Variants of a nanobody designed against a Flavobacterium DUF3010 protein

The target was a DUF3010 domain-containing protein from Flavobacterium.

Target sequence: MKVCAIEIKSNKIIFVVLEKDSDNQITESTGKVKTIVLDDDHNHSQVIDCIETIHSHFNSLEIDKIVILSRSSKGQFSSSGISFKLEGFIQAYKNKPVEFVSPKTLSAFYKKNTLGIAAQFSYQSEASKLAYYILNS

Starting nanobody sequence: EVQLVESGGGLVQPGGSLTLSCAASGSTFTPIYMAWYRQAPGKKRELVAGITRKGFTLYMDSVKGRFTISRDNAKNSVYLQMNSLRAEDTAVYYCAALYLPSEYLKQYWGQGTLVTVSS

Here is the predicted structure of the unmutated complex.
Amino acid sequence: MKVCAIEIKSNKIIFVVLEKDSDNQITESTGKVKTIVLDDDHNHSQVIDCIETIHSHFNSLEIDKIVILSRSSKGQFSSSGISFKLEGFIQAYKNKPVEFVSPKTLSAFYKKNTLGIAAQFSYQSEASKLAYYILNS
Amino acid sequence: EVQLVESGGGLVQPGGSLTLSCAASGSTFTPIYMAWYRQAPGKKRELVAGITRKGFTLYMDSVKGRFTISRDNAKNSVYLQMNSLRAEDTAVYYCAALYLPSEYLKQYWGQGTLVTVSS
């Protein structure tokens, strides 16, 4: 199973791709592209290019599932307007399932489990936890 | 400056076949993903088929089993073999190529080629 896990922060989509093989070995498969950024969400051509680029990139990753880390029901996002737009762009992807996981669900898993793979960069930490959770639940 | 040049569109009877070709030029990089899209009058552009650099394919449901996508990485070209064509396949077909020359993705589009399936 190959999963693309996503954390959205402000105008950035941060993702990690992990793959679990038939021997239950988990490997990092994100590649060189670790983020996608929308500079101006009021620019129509940038929005269209962003949507098409996100969806083509998902197609290029040969993944089985996309999972997005949802915000807590406590109701706060650091850059809520553009972050909601990016979430919508990802949810419009038609070729593979797109699912949400809450931070509370993730926290509950890591009370009893240890992250078995290192993120390449610290900003990928939450997406790495999410991908690993999906592959081991 | 990447350019995509499509060819092979035309008029064909229902049940007929066409092969679309698209050649990408203007970069030394091999596209990480190439695809065919189509747009019928009054409809949104939709993905028809895609192929990764490693040769993994995906198809929209209505064309699976009738259409075959292939690519030649040495020529940076993608092909769509369309068999058992139906009237609903009538559309302008667009080639797309996704590049990763550094850390930034860039997608390019062809100008489109018209396929008309009619008696």

All structures and binding outcomes described here were predicted by computation, and none was measured.

The first design, L98N (numbered sequentially along the chain), seemed to leave predicted affinity far lower than that of the starting baseline. Binder Leu98, in CDR3, had rested against Ser56 and His57 on a target helix, and with asparagine the complex could not be modelled reliably. An amide of similar size was probably a poor substitute because it is costly to bury without hydrogen-bond partners.

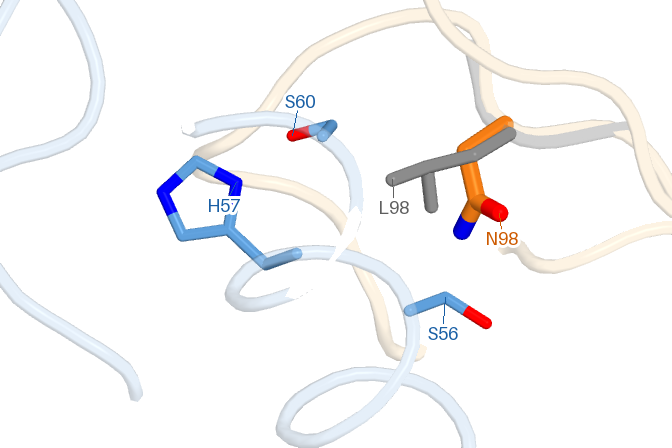
L98N overlaid on the baseline pose, with the old side chain in gray, the new one in orange and target Ser56, His57 and Ser60 in blue. Throughout, dashed lines are the polar contacts of just the one model drawn; the text follows the consensus of the predictions, so the two can differ.

For the Y33D variant, the predicted strength of binding shrank sharply. In CDR1, binder Tyr33 had covered target Ser56, Asn59 and Ser60 and hydrogen-bonded to Asn59. Aspartate gave no dependable binding mode, plausibly because a short, charged side chain could replace neither the ring's surface nor its reach.

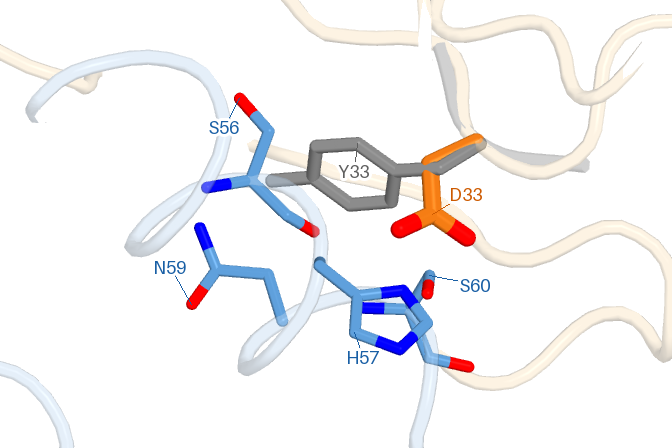
Y33D overlaid on the baseline pose beside target Ser56, His57, Asn59 and Ser60.

For this binder, Y33S was predicted to hinder binding severely. Serine retained a hydroxyl, but much closer to the backbone, and the nanobody's placement became uncertain. A small neutral residue thus appeared no more able than aspartate to replace tyrosine against the helix.

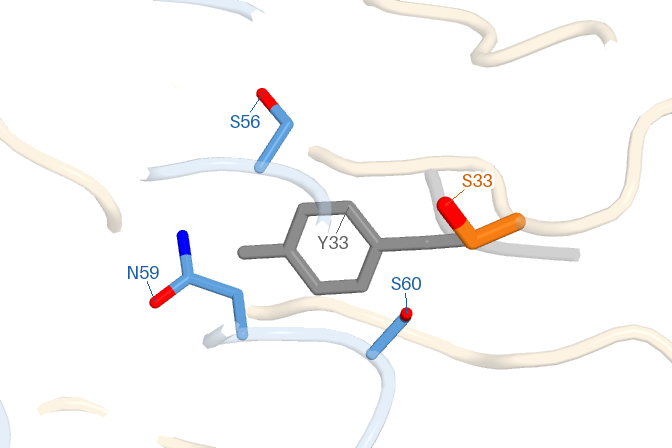
Y33S with target Ser56, Asn59 and Ser60.

After Y33S/L105I, the computed affinity was far lower. Binder Leu105, in CDR3, had nestled among target Val33, Ile36, Thr53 and His57, but this variant had no credible docked structure. Since Y33S alone had the same outcome, the effect of isoleucine could not be judged.

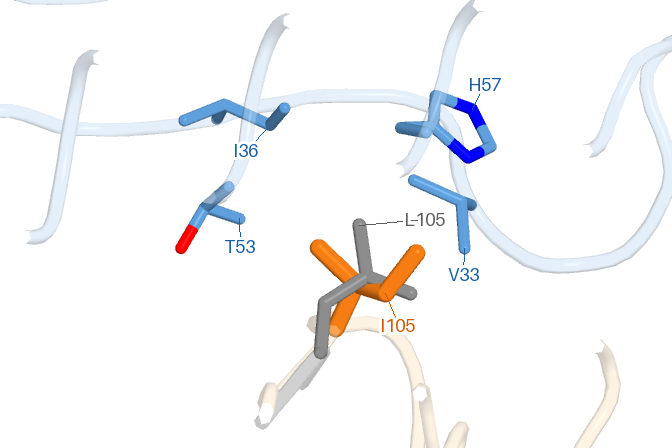
L105I with target Val33, Ile36, Thr53 and His57.

Following Y33L/L98Q, predicted binding was greatly reduced. Leucine kept binder position 33 hydrophobic but lacked the ring and hydroxyl, while glutamine made position 98 polar. No reliable complex emerged, and either mutation could have disrupted packing on the target helix.

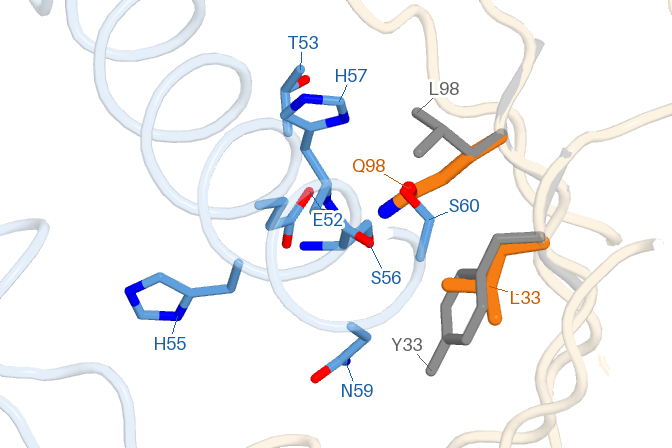
Y33L/L98Q overlaid on the baseline pose, with target residues including Ser56, His57, Asn59 and Ser60.

L98P/Q107N appeared to leave modelled affinity much lower. Proline restricts the backbone and lacks leucine's reach, while asparagine shortened the CDR3 side chain through which binder Gln107 had hydrogen-bonded to target Ser56. The bound orientation was unresolved, and the two effects could not be separated. The starting sequence remained the baseline.

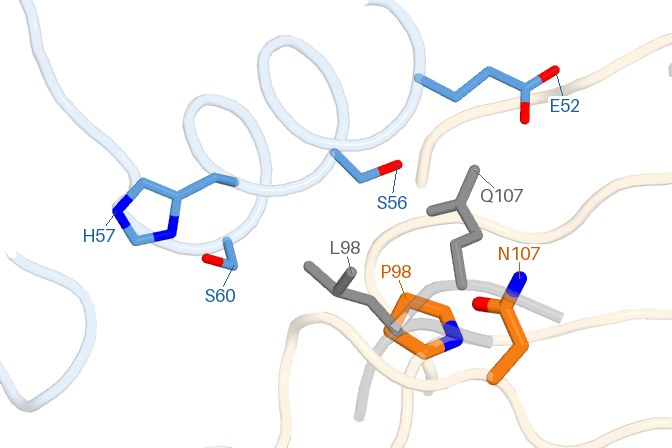
L98P/Q107N with target Glu52, Ser56, His57 and Ser60.

For the E103V variant, the predicted strength of binding grew, and it became the baseline. Binder Glu103, in CDR3, had only grazed target Val33, and valine lightly brushed both Lys32 and Val33 in that target loop. Meanwhile, binder Ile32 lost its packing against target Ser60. A nonpolar residue may have suited this edge of the site, but such faint contacts did not explain the gain.

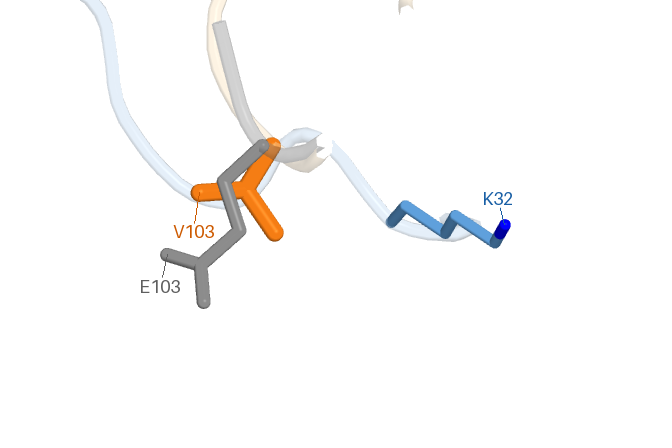
E103V with target Lys32.

For this binder, P101L/L105V helped predicted binding, and both CDR3 mutations were carried forward. Neither proline nor leucine at position 101 touched the target consistently. The smaller Val105 kept only target His57 of its predecessor's partners, and binder Leu100 lost its packing on target Val33, although binder Ile32 regained target Ser60. These contacts offered no clear explanation. Removing proline may have let the loop settle differently, but neither mutation was tested alone.

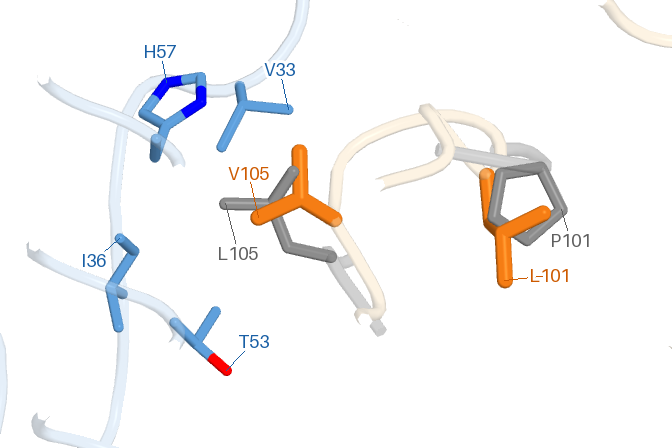
P101L/L105V with target Val33, Ile36, Thr53 and His57.

After V103E, the expected affinity was about the same, and the baseline kept valine. The restored glutamate skimmed target Lys32 and Val33 just as valine had. The earlier advantage of valine therefore seemed to depend on the surrounding loop sequence.

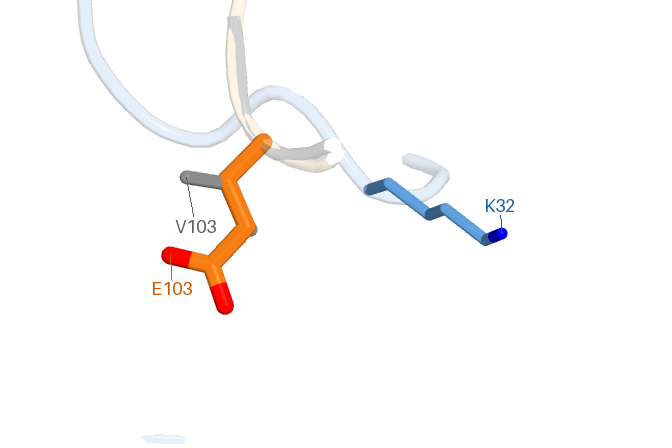
V103E with target Lys32.

Following F56L/V103Y, modelled binding was reduced. Leucine at binder position 56, in CDR2, lay against target Glu62 as phenylalanine had, while binder Tyr103 made fuller contact with target Lys32 than valine did. The added contact did not translate into a better design, and the cost could have come from either the lost ring in CDR2 or the new bulk in CDR3.

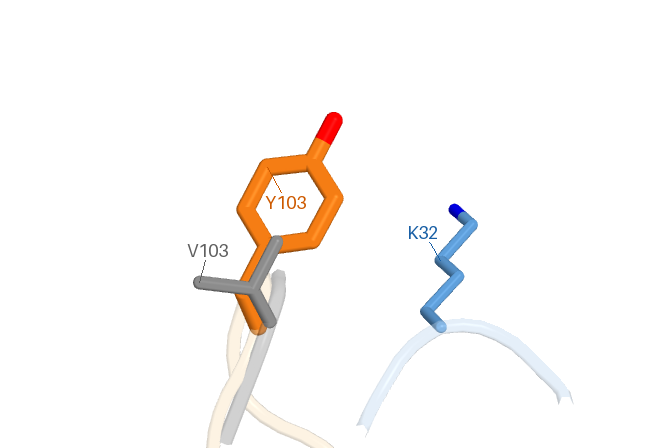
V103Y with target Lys32.

I32T/L98D seemed to leave predicted affinity far lower. Binder Ile32, in CDR1, had leaned on target Ser60, and Leu98 on target Ser56 and His57. With both made polar, the nanobody could not be placed with confidence. Burying a charge at position 98 was a plausible cause, consistent with L98N, though threonine may have contributed.

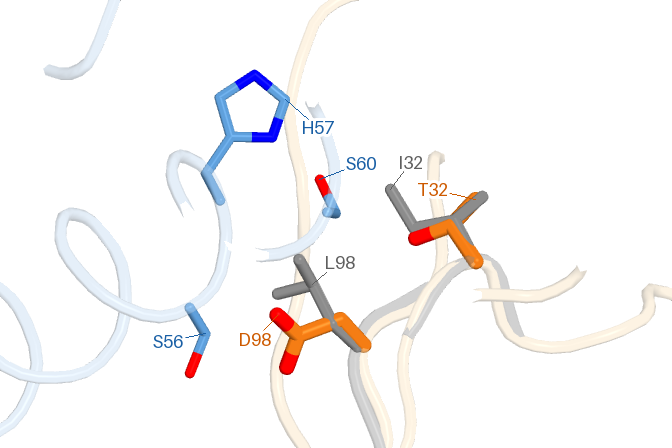
I32T/L98D overlaid on the baseline pose beside target Ser56, His57 and Ser60.

For the L100S/V103E variant, the computed strength of binding persisted at about the same level, and the baseline stood. In CDR3, Leu100 had packed against target Lys32, whereas serine only brushed Lys32 and Val33. Binder Glu103 remained peripheral, adding a faint contact with target Thr35. Binder Val105 gained packing on target Val33 and Ile36, which may have offset the loss of leucine.

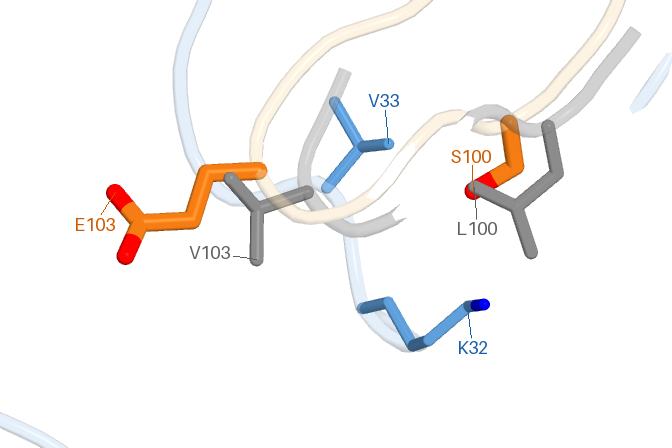
L100S/V103E with target Lys32 and Val33.

For this binder, F56S/L100I was predicted to help binding, and the pair entered the baseline. Binder Ser56 kept phenylalanine's contact with target Glu62 and added a hydrogen bond to it, while binder Lys54 also came to rest against that glutamate. Binder Ile100 packed on target Val33 in place of Lys32, and binder Val105 recovered target Val33 and Ile36. A hydroxyl beside an acidic residue and a branched hydrocarbon beside a valine both looked like better chemical matches, although their contributions were not isolated.

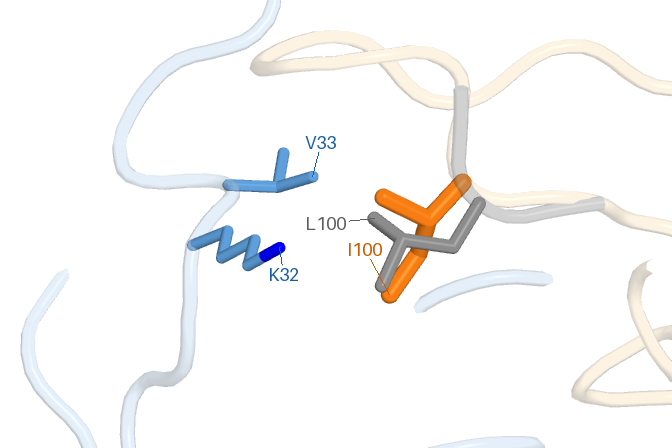
L100I with target Lys32 and Val33.

After S102R/Y104R, the predicted affinity was essentially unchanged, and neither CDR3 mutation was kept. Arg102 grazed target Lys32 as serine had, and Arg104 added a glancing contact with target Val37 to the one tyrosine had made with Val33. Binder Lys54 lost its packing on target Glu62. Both mutated positions were probably exposed enough to leave the new charges in water.

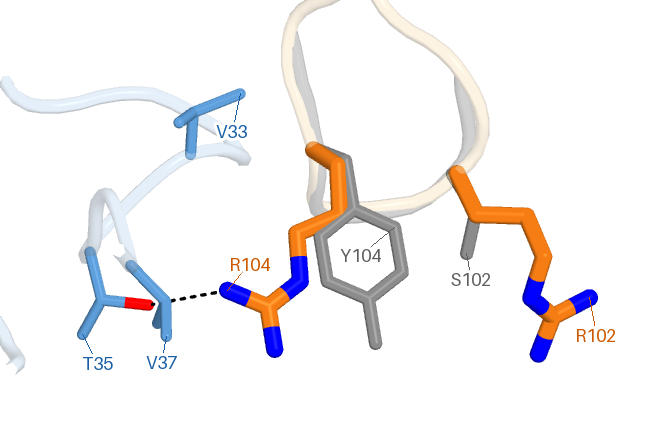
S102R/Y104R with target Val33, Thr35 and Val37.

Following I32H/S102T, computed binding was greatly reduced. Binder His32 scarcely reached target Ser60, against which isoleucine had packed, and binder Lys54 again lost target Glu62. Threonine preserved serine's marginal contact with target Lys32. Histidine seemed the likelier cause, but it was not tested alone, and the Ser60 contact could not be the whole explanation, since E103V had lost that packing and still improved.

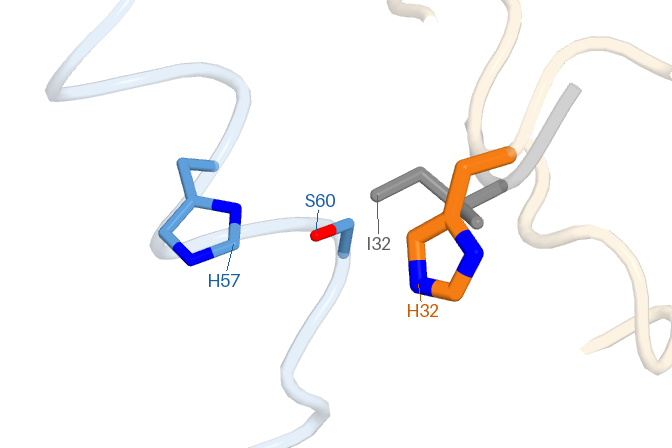
I32H with target His57 and Ser60.

The best design overall carried F56S/L100I/P101L/E103V/L105V. Its interface was modelled with confidence, and its predicted binding was far better than that of the starting nanobody.

Final sequence: EVQLVESGGGLVQPGGSLTLSCAASGSTFTPIYMAWYRQAPGKKRELVAGITRKGSTLYMDSVKGRFTISRDNAKNSVYLQMNSLRAEDTAVYYCAALYILSVYVKQYWGQGTLVTVSS

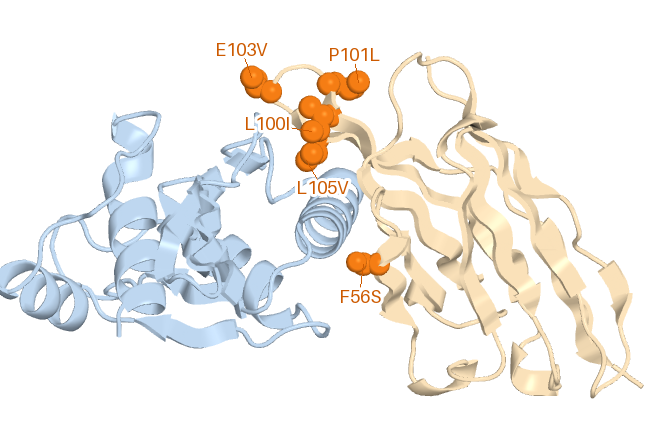
The final complex, with the target in pale blue, the binder in pale orange and side chains that differ from the start as orange spheres.

Taken together, the predictions favored a binder that covered the target helix from Glu52 to Ser60. At its centre were binder Tyr33, an aromatic residue able to hydrogen-bond to target Asn59, and the nonpolar Leu98 against target Ser56 and His57. Paired mutations also suggested a preference for an aliphatic residue such as isoleucine at binder position 32. Around these, binder Tyr37 and Gln107 hydrogen-bonded to target Ser56, binder Leu58 lay against target Asn59, and framework Arg45 and Trp109 met target Glu52 through a salt bridge and packing, respectively. None of these supporting residues was varied alone.

On either side of the helix, the favored arrangement placed small hydroxyl-bearing residues at binder positions 52 and 56 beside target Glu62, and branched hydrophobic residues at 100 and 105 against the patch around target Val33. Binder positions 102 to 104 were more permissive and could accept charge, although the designs containing Tyr103 or Thr102 fared worse alongside other mutations. The predictions argued most clearly against small or charged replacements for binder Tyr33 and polar replacements for binder Leu98.